Nanobody mutations against a bacterial O-acetyl-ADP-ribose deacetylase

Target, O-acetyl-ADP-ribose deacetylase: MALSIIYGDITKVKADAIVNAANSSLLGGGGVDGAIHKAAGKELLNECLTLNGCKTGEAKITKGYNLPSKYVIHTVGPVWTKGSKAEMKMLKNCYINSLILAKEYNCKHVVFPLISSGAYGCPKNIALEIAQDTIEEFLSKNDMEVQIILYN

Starting nanobody, with both chains numbered sequentially: QVQLVESGGGVVQAGGSLRLSCAASGSTSDITVMAWYRQAPGNVRRLVAAINVEYDLTNYEDSVRGRFTISRDNAENTVSLQMNSLKPEDTAIYYCNVPLPGDIGGPEKESWGQGTQVTVSS

Predicted complex (target, then binder):
């Protein structure tokens, strides 16, 4: 199975799961997170409340509600400063833990944004390299279609 | 862009209370969540409490649940953190945070305050 890069609006993608670049509160936010909550409707927020937040590097799964995707996988990237070993590990864990959840829920098609890019400070080229390398490692052992969606 | 102004930090004895305040100004119409984070030396910045200001829904870090209360003040886009039963472990710089919407698929946007020191002495 394959990793590919696409361009577009993650809230419009029909997939088994899309991944939300969330903050630790899981109460919504800006960017991808805000767009996902707006498109999914209030029931997504209601389910997120039952999760009691999500720690940096971890992932949690919800239904997609009004999104075309069946699930949303919420993951929290690190605030990126110097690219320390801890920040690198936490960012890699976002992809690993999201893919483990996707596998547990029998997802065959998963779409990721670039996690920790933008206001969290990870440069786009570094975030993409980490995403590609981590996802390709997972796909060497697992049968899944994974896409990274970028803003054009 | 959003400017965040924090106040209320200081030094207090264990068991004491402090009230932090954060006022948002500037382009505030898209604010949906306001939050407090803290960072102790050598540690990552971690969530303490958050409120979804549209629905008044709150979430707390486990170690502060029952002791801290996040709330909206009467002024729009002003959020407070009432901190009771303070412990030395609560010593940290506390940051106000507003995650902001950006273009879909584009860079995420956030606004942070400058931080306010809370020091809890034994």
């Amino acid at each position: 199975m394959a990793l590919s890069i696409i361009y577009g609006d993650i809230t419009k993608v029909k997939a088994d799961a899309i991944v939300n670049a969330a903050n630790s509160s899981l109460l919504g936010g800006g960017g991808v997170d805000g767009a996902i909550h707006k498109a999914a409707g209030k029931e997504l927020l209601n389910e997120c409340l039952t999760l009691n937040g999500c720690k940096t590097g971890e992932a949690k799964i919800t239904k997609g509600y009004n999104l075309p995707s069946k699930y949303v996988i919420h993951t929290v990237g690190p605030v990126w400063t110097k690219g320390s070993k801890a920040e690198m590990k936490m960012l890699k864990n976002c992809y690993i833990n999201s893919l483990i959840l996707a596998k547990e829920y029998n997802c065959k098609h998963v779409v990721f944004p670039l996690i920790s890019s933008g206001a969290y400070g990870c440069p786009k080229n570094i975030a993409l390299e980490i995403a590609q390398d981590t996802i390709e490692e997972f796909l060497s052992k697992n049968d899944m279609e994974v896409q990274i969606i970028l803003y054009n | 862009q959003v400017q965040l102004v924090e106040s209320g930090g200081g030094v207090v004895q264990a068991g004491g209370s402090l009230r932090l305040s954060c006022a948002a100004s500037g382009s505030t119409s898209d604010i949906t969540v306001m939050a407090w984070y803290r960072q102790a030396p050598g540690n990552v910045r971690r969530l303490v409490a958050a409120i979804n200001v549209e629905y008044d829904l709150t979430n707390y870090e486990d170690s502060v649940r029952g002791r801290f209360t996040i709330s909206r003040d009467n002024a729009e886009n002003t959020v407070s953190l009432q901190m009771n039963s303070l412990k030395p472990e609560d010593t940290a710089i506390y940051y106000c945070n507003v995650p902001l919407p950006g273009d879909i698929g584009g860079p995420e946007k956030e606004s942070w305050g400058q931080g306010t020191q809370v020091t809890v002495s034994s």

All structures and binding changes here were computed by structure prediction, and none was measured.

Trial 1, T32V+P101G+G102T, scored far above the starting design. In CDR3, G101 formed a backbone hydrogen bond with target G31, which the proline had only grazed and could not have donated to. T102 packed against target G34, while CDR1 position 32 stayed marginal and binder G105 lost its backbone bond to target Y151. A better-fitting loop may explain the gain, though no mutation was isolated. All three were carried forward.

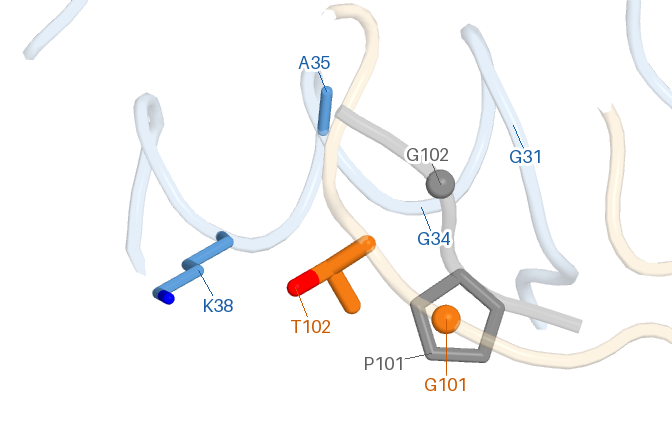
G102T and P101G near target G31, G34 and A35, with the old binder laid onto the new pose, old side chains gray, new ones orange and target residues blue. These views use one predicted model apiece and draw its polar contacts as dashes; the description keeps to bonds found in a majority of the models.

Trial 2, P99L in CDR3, had a negative predicted effect and was dropped. Leucine kept proline's packing on target G29 and added target N23, but binder V33 lost its packing on target G28, and binder N59 on target S25. The bulkier side chain may have displaced its neighbors.

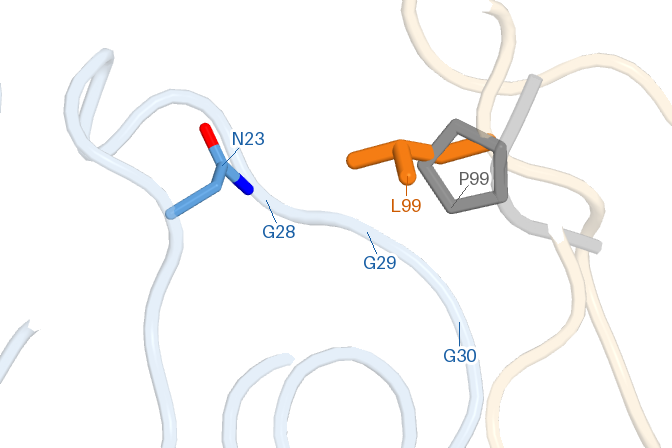
P99L beside target N23, G28 and G29.

Trial 3, V33T+P99A+E108Q, scored above the running best, and the pose shifted. In CDR1, valine's packing on target G28 gave way to hydrogen bonds from T33 to the target's L27 and G28 backbone. In CDR3, A99 touched the target more lightly than proline had, and position 108 moved from target G118 to hydrogen-bond with the backbone of target A21 and A22. Neutral polar side chains plausibly suited this exposed backbone. The set was kept.

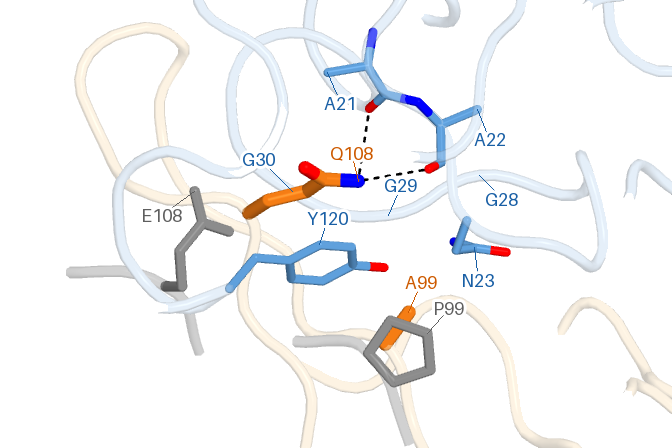
E108Q and P99A near target A21, A22, N23 and G29, with the old binder laid onto the new pose.

In trial 4, G106E, the predicted effect was positive, and the mutation was retained. This CDR3 position only brushed target G31 before and after, and binder Q108 actually lost contacts with target A22 and Y120. The contacts did not explain the gain.

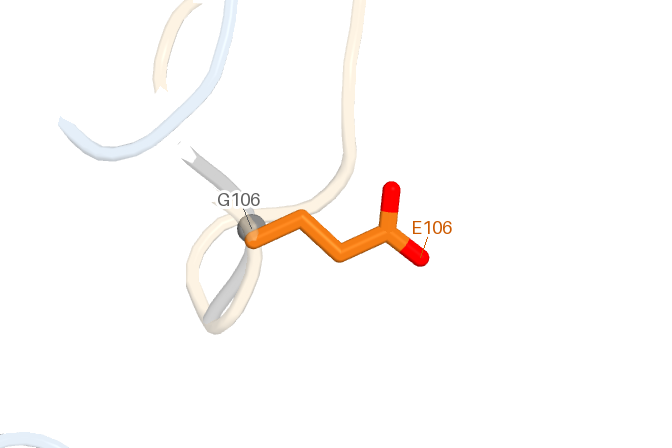
G106E, with no target residue close enough to be drawn.

Trial 5, L100Q+Q108T, fell far below the running best and was discarded. CDR3 position 100 kept its backbone bond to target G30, but T108 bonded to that glycine's backbone in place of target A21. Threonine was probably too short to follow glutamine's path, although removing the leucine could also have mattered.

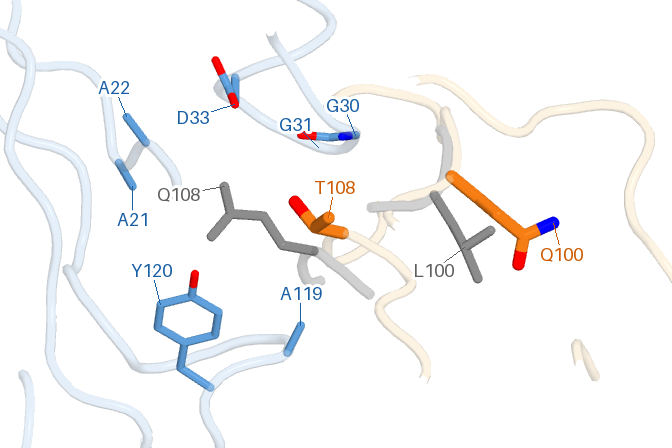
Q108T and L100Q near target A21, A22 and G30.

Trial 6, N59S+I104V, had a strongly negative predicted effect and was not kept. In CDR2, serine gave up asparagine's hydrogen bond to the target's S25 backbone and its packing on target L27. In CDR3, valine still met target D9, A35 and Y151 but no longer packed on target V32. Either shortening could have loosened the fit.

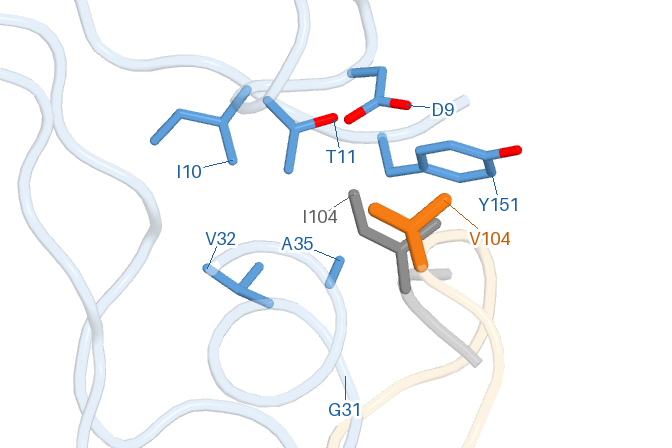
I104V among target D9, V32, A35 and Y151.

Trial 7, P107G in CDR3, scored about level with the running best, which stayed in place. Proline's packing on target G118 and A119 was reduced to glancing contacts nearby. Meanwhile binder E106 gained a backbone bond to target A119, and binder Q108 a hydrogen bond to target D33, so gains and losses may have cancelled.

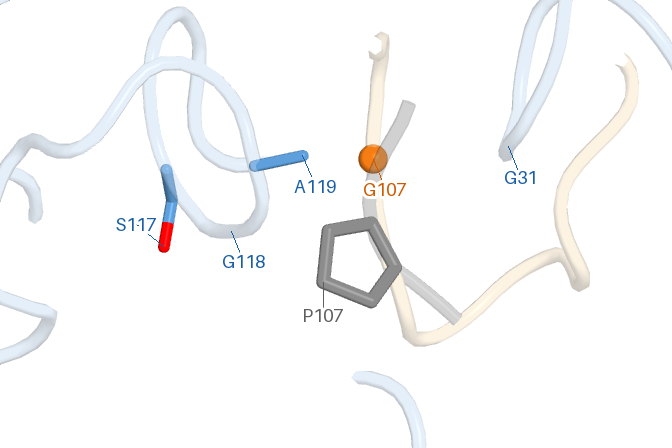
P107G near target S117, G118 and A119.

For trial 8, T58A+P107G, the predicted effect was positive. Glycine again gave up proline's packing and binder E106 again bonded to target A119, while binder Q108 now packed on target A22 and hydrogen-bonded to target N23. Since P107G alone had been neutral, adding T58A appeared to make the difference, perhaps indirectly, as this CDR2 position only grazed target L49 with either side chain. Both mutations were carried forward.

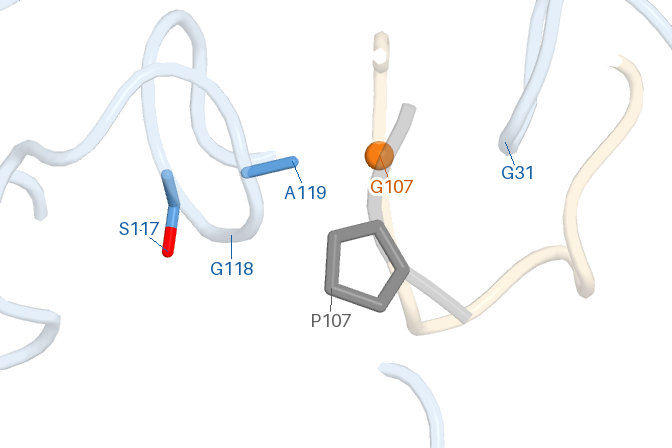
P107G beside target G31, S117, G118 and A119.

Trial 9, V32L+Y55R+G101S, left the predicted binding essentially unchanged and was not adopted. In CDR2, arginine preserved tyrosine's packing on the target helix at K42 and L45, adding hydrogen bonds to the K42 backbone and to N46. Binder L32 kept valine's contact with target G29 but lost target G28, and position 101 remained peripheral. The new bonds may have offset the lost packing.

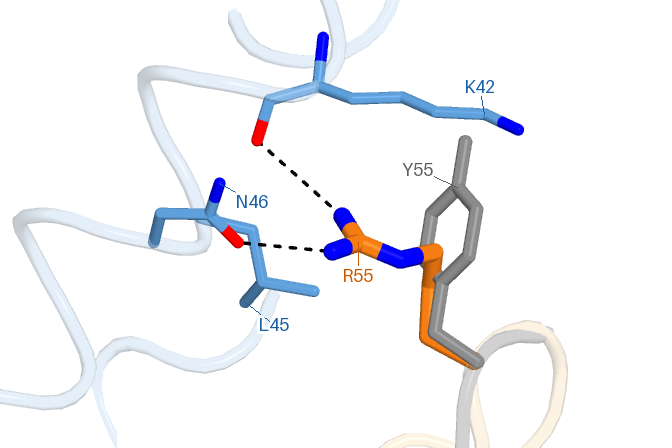
Y55R against target K42, L45 and N46.

Trial 10, A58N+A99L+E106D, scored below the running best and was set aside. N58 stayed marginal, and D106 lost glutamate's backbone bond to target A119. L99 pressed on target N23 and G29, which alanine had only brushed, while binder V32 and T33 lost contacts with target G28 and L27, respectively. This echoed trial 2, again suggesting that leucine crowded CDR1.

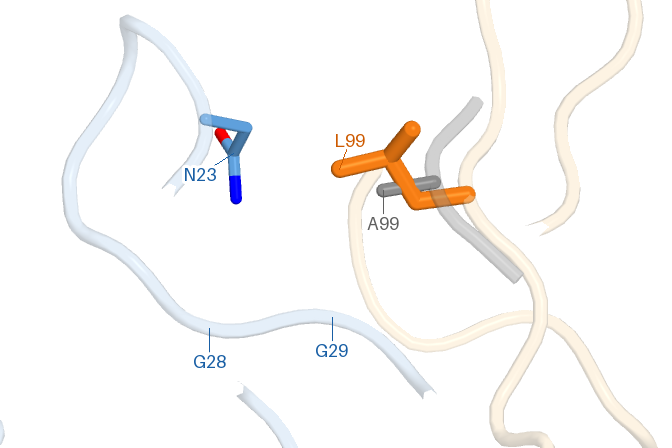
A99L next to target N23, G28 and G29.

The predicted effect of trial 11, Y55L, was strongly negative, so tyrosine stayed. Leucine packed on target L45 but no longer on target K42. In CDR3, binder E106 and Q108 also lost their bonds to target A119 and N23. A side chain spanning both helix residues may have helped seat the whole nanobody.

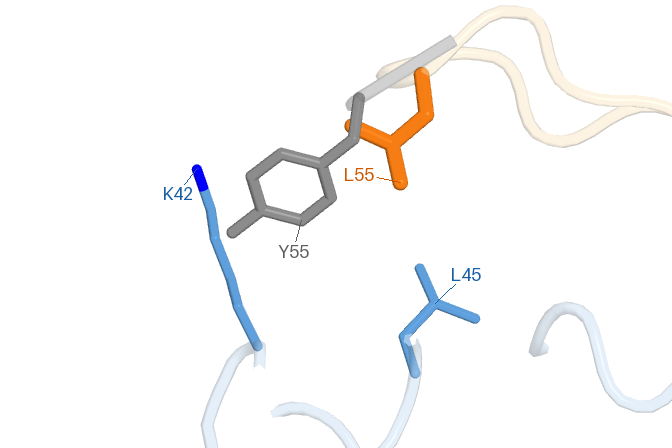
Y55L beside target K42 and L45.

Trial 12, Y55E+L100H+E106W, scored far below the running best and was rejected. E55 retained tyrosine's packing partners and added a salt bridge to target K42, while H100 and W106 preserved the backbone bonds to target G30 and A119. Binder Q108, however, lost hold of target N23. The rings may have distorted CDR3, but the cause was not isolated.

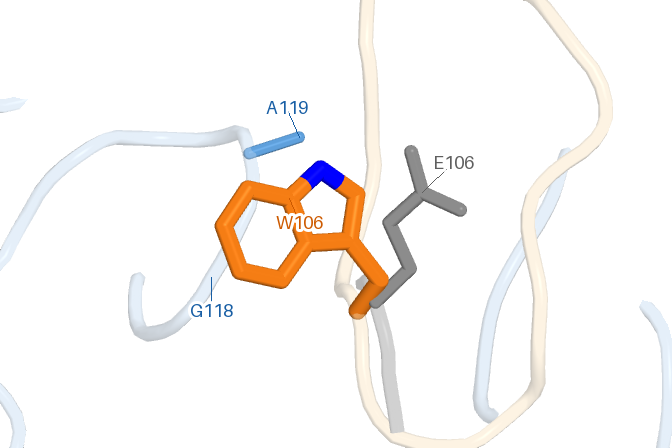
E106W near target G118 and A119.

Trial 13, I51Q+E106T+K109M, also came out far below the running best and was dropped. T106 lost the backbone bond to target A119, although M109 packed there as lysine had. CDR2 position 51 still only skimmed target L27, and binder T33 lost its bond to that residue. Isoleucine 51 usually faces a nanobody's core, so a polar replacement may have unsettled the loops.

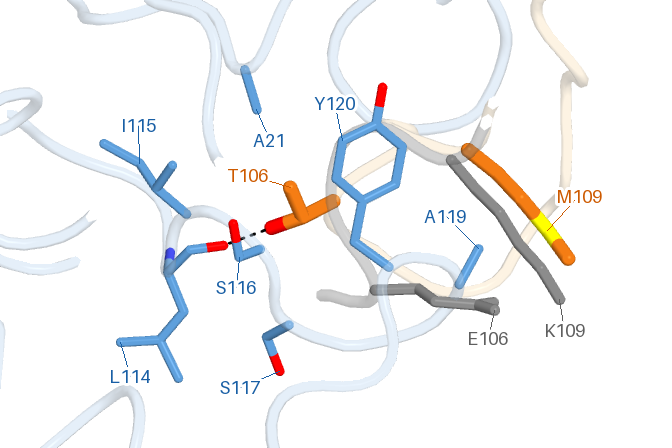
E106T and K109M near target S117, A119 and Y120, with the old binder laid onto the new pose.

In trial 14, L57I+I104L, the predicted effect was strongly negative, and neither mutation was kept. CDR2 position 57 still packed on target L49. L104 held target V32, A35 and Y151 but traded G31 for D9, and binder E106 and Q108 lost their bonds to target A119 and N23. Both swaps preserved size and hydrophobicity, so branching probably mattered at one or both sites.

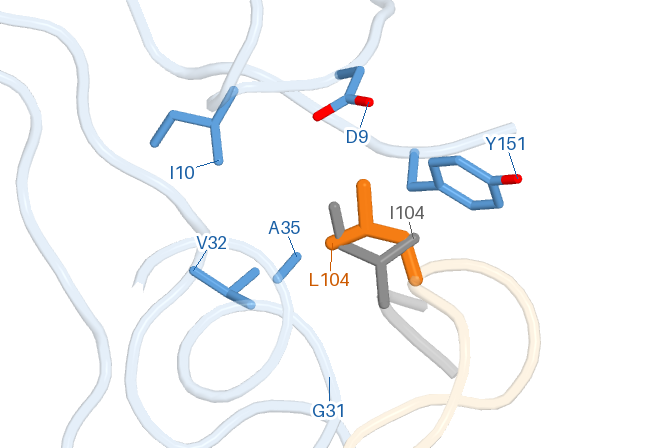
I104L among target D9, G31, V32, A35 and Y151.

Trial 15, A50R+D103Y+I104L, scored far below the running best and was discarded. Previously, A50 in CDR2 had lain lightly against target S25 and L27, D103 had grazed target G31, and I104 had packed around target V32 and A35. The variant could not be placed reliably on the target, so its contacts offered no explanation.

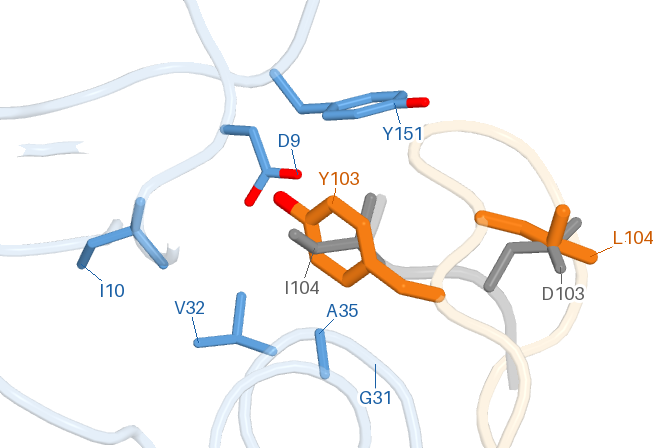
I104L and D103Y with target G31, V32, A35 and Y151.

Trial 16, I51S+N59G+G107N, had a strongly negative predicted effect and was not retained. S51 lost isoleucine's faint contact with target L27, and G59 lost asparagine's bond to target S25 and its packing on L27. N107, like glycine, made only light contacts, but binder E106 and Q108 lost their bonds to target A119 and N23. As in trial 6, removing N59 was a plausible contributor.

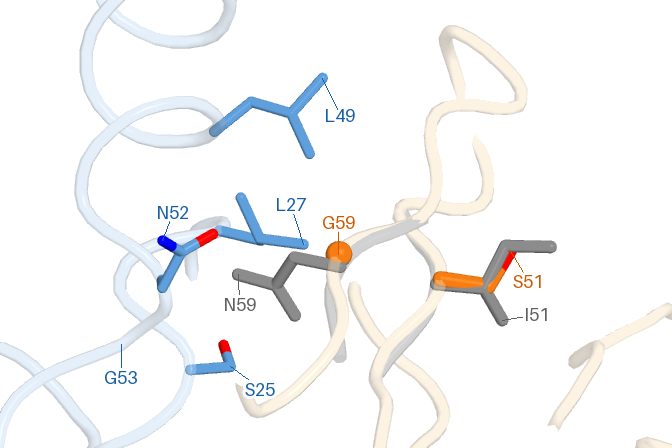
N59G and I51S near target S25, L27 and L49.

The best design overall came from trial 8 and carried T32V+V33T+T58A+P99A+P101G+G102T+G106E+P107G+E108Q. It scored far above the start, with a confidently predicted interface.

Final nanobody: QVQLVESGGGVVQAGGSLRLSCAASGSTSDIVTMAWYRQAPGNVRRLVAAINVEYDLANYEDSVRGRFTISRDNAENTVSLQMNSLKPEDTAIYYCNVALGTDIGEGQKESWGQGTQVTVSS

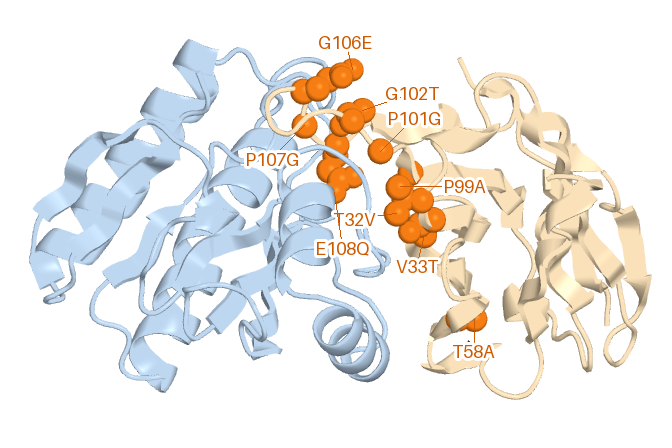
The final complex, with the target pale blue, the binder pale orange and side chains that differ from the start as orange spheres.

The predictions favored a binder that met this target's exposed loop backbone with neutral hydrogen-bonding side chains: T33, N52 and N59 along target S25 to G28, T102 at target G31, and a long Q108 reaching target A21, N23 and D33. The binder's own backbone paired with target G30 and A119 at positions 100 and 106. Packing was best served by isoleucine at 104 against target V32, A35 and Y151, leucine at 57 against target L49, and a side chain at 55 spanning target K42 and L45, with tyrosine retained and arginine apparently tolerated.

The predictions disfavored leucine at 55 or 99, the only harmful changes tested alone. More tentatively, since these came in combinations, they argued against shortening N59 or Q108, reshaping I104, making position 51 polar, and replacing L100 or E106. Added contacts, even a salt bridge, did not ensure a better predicted result when existing loop contacts were lost.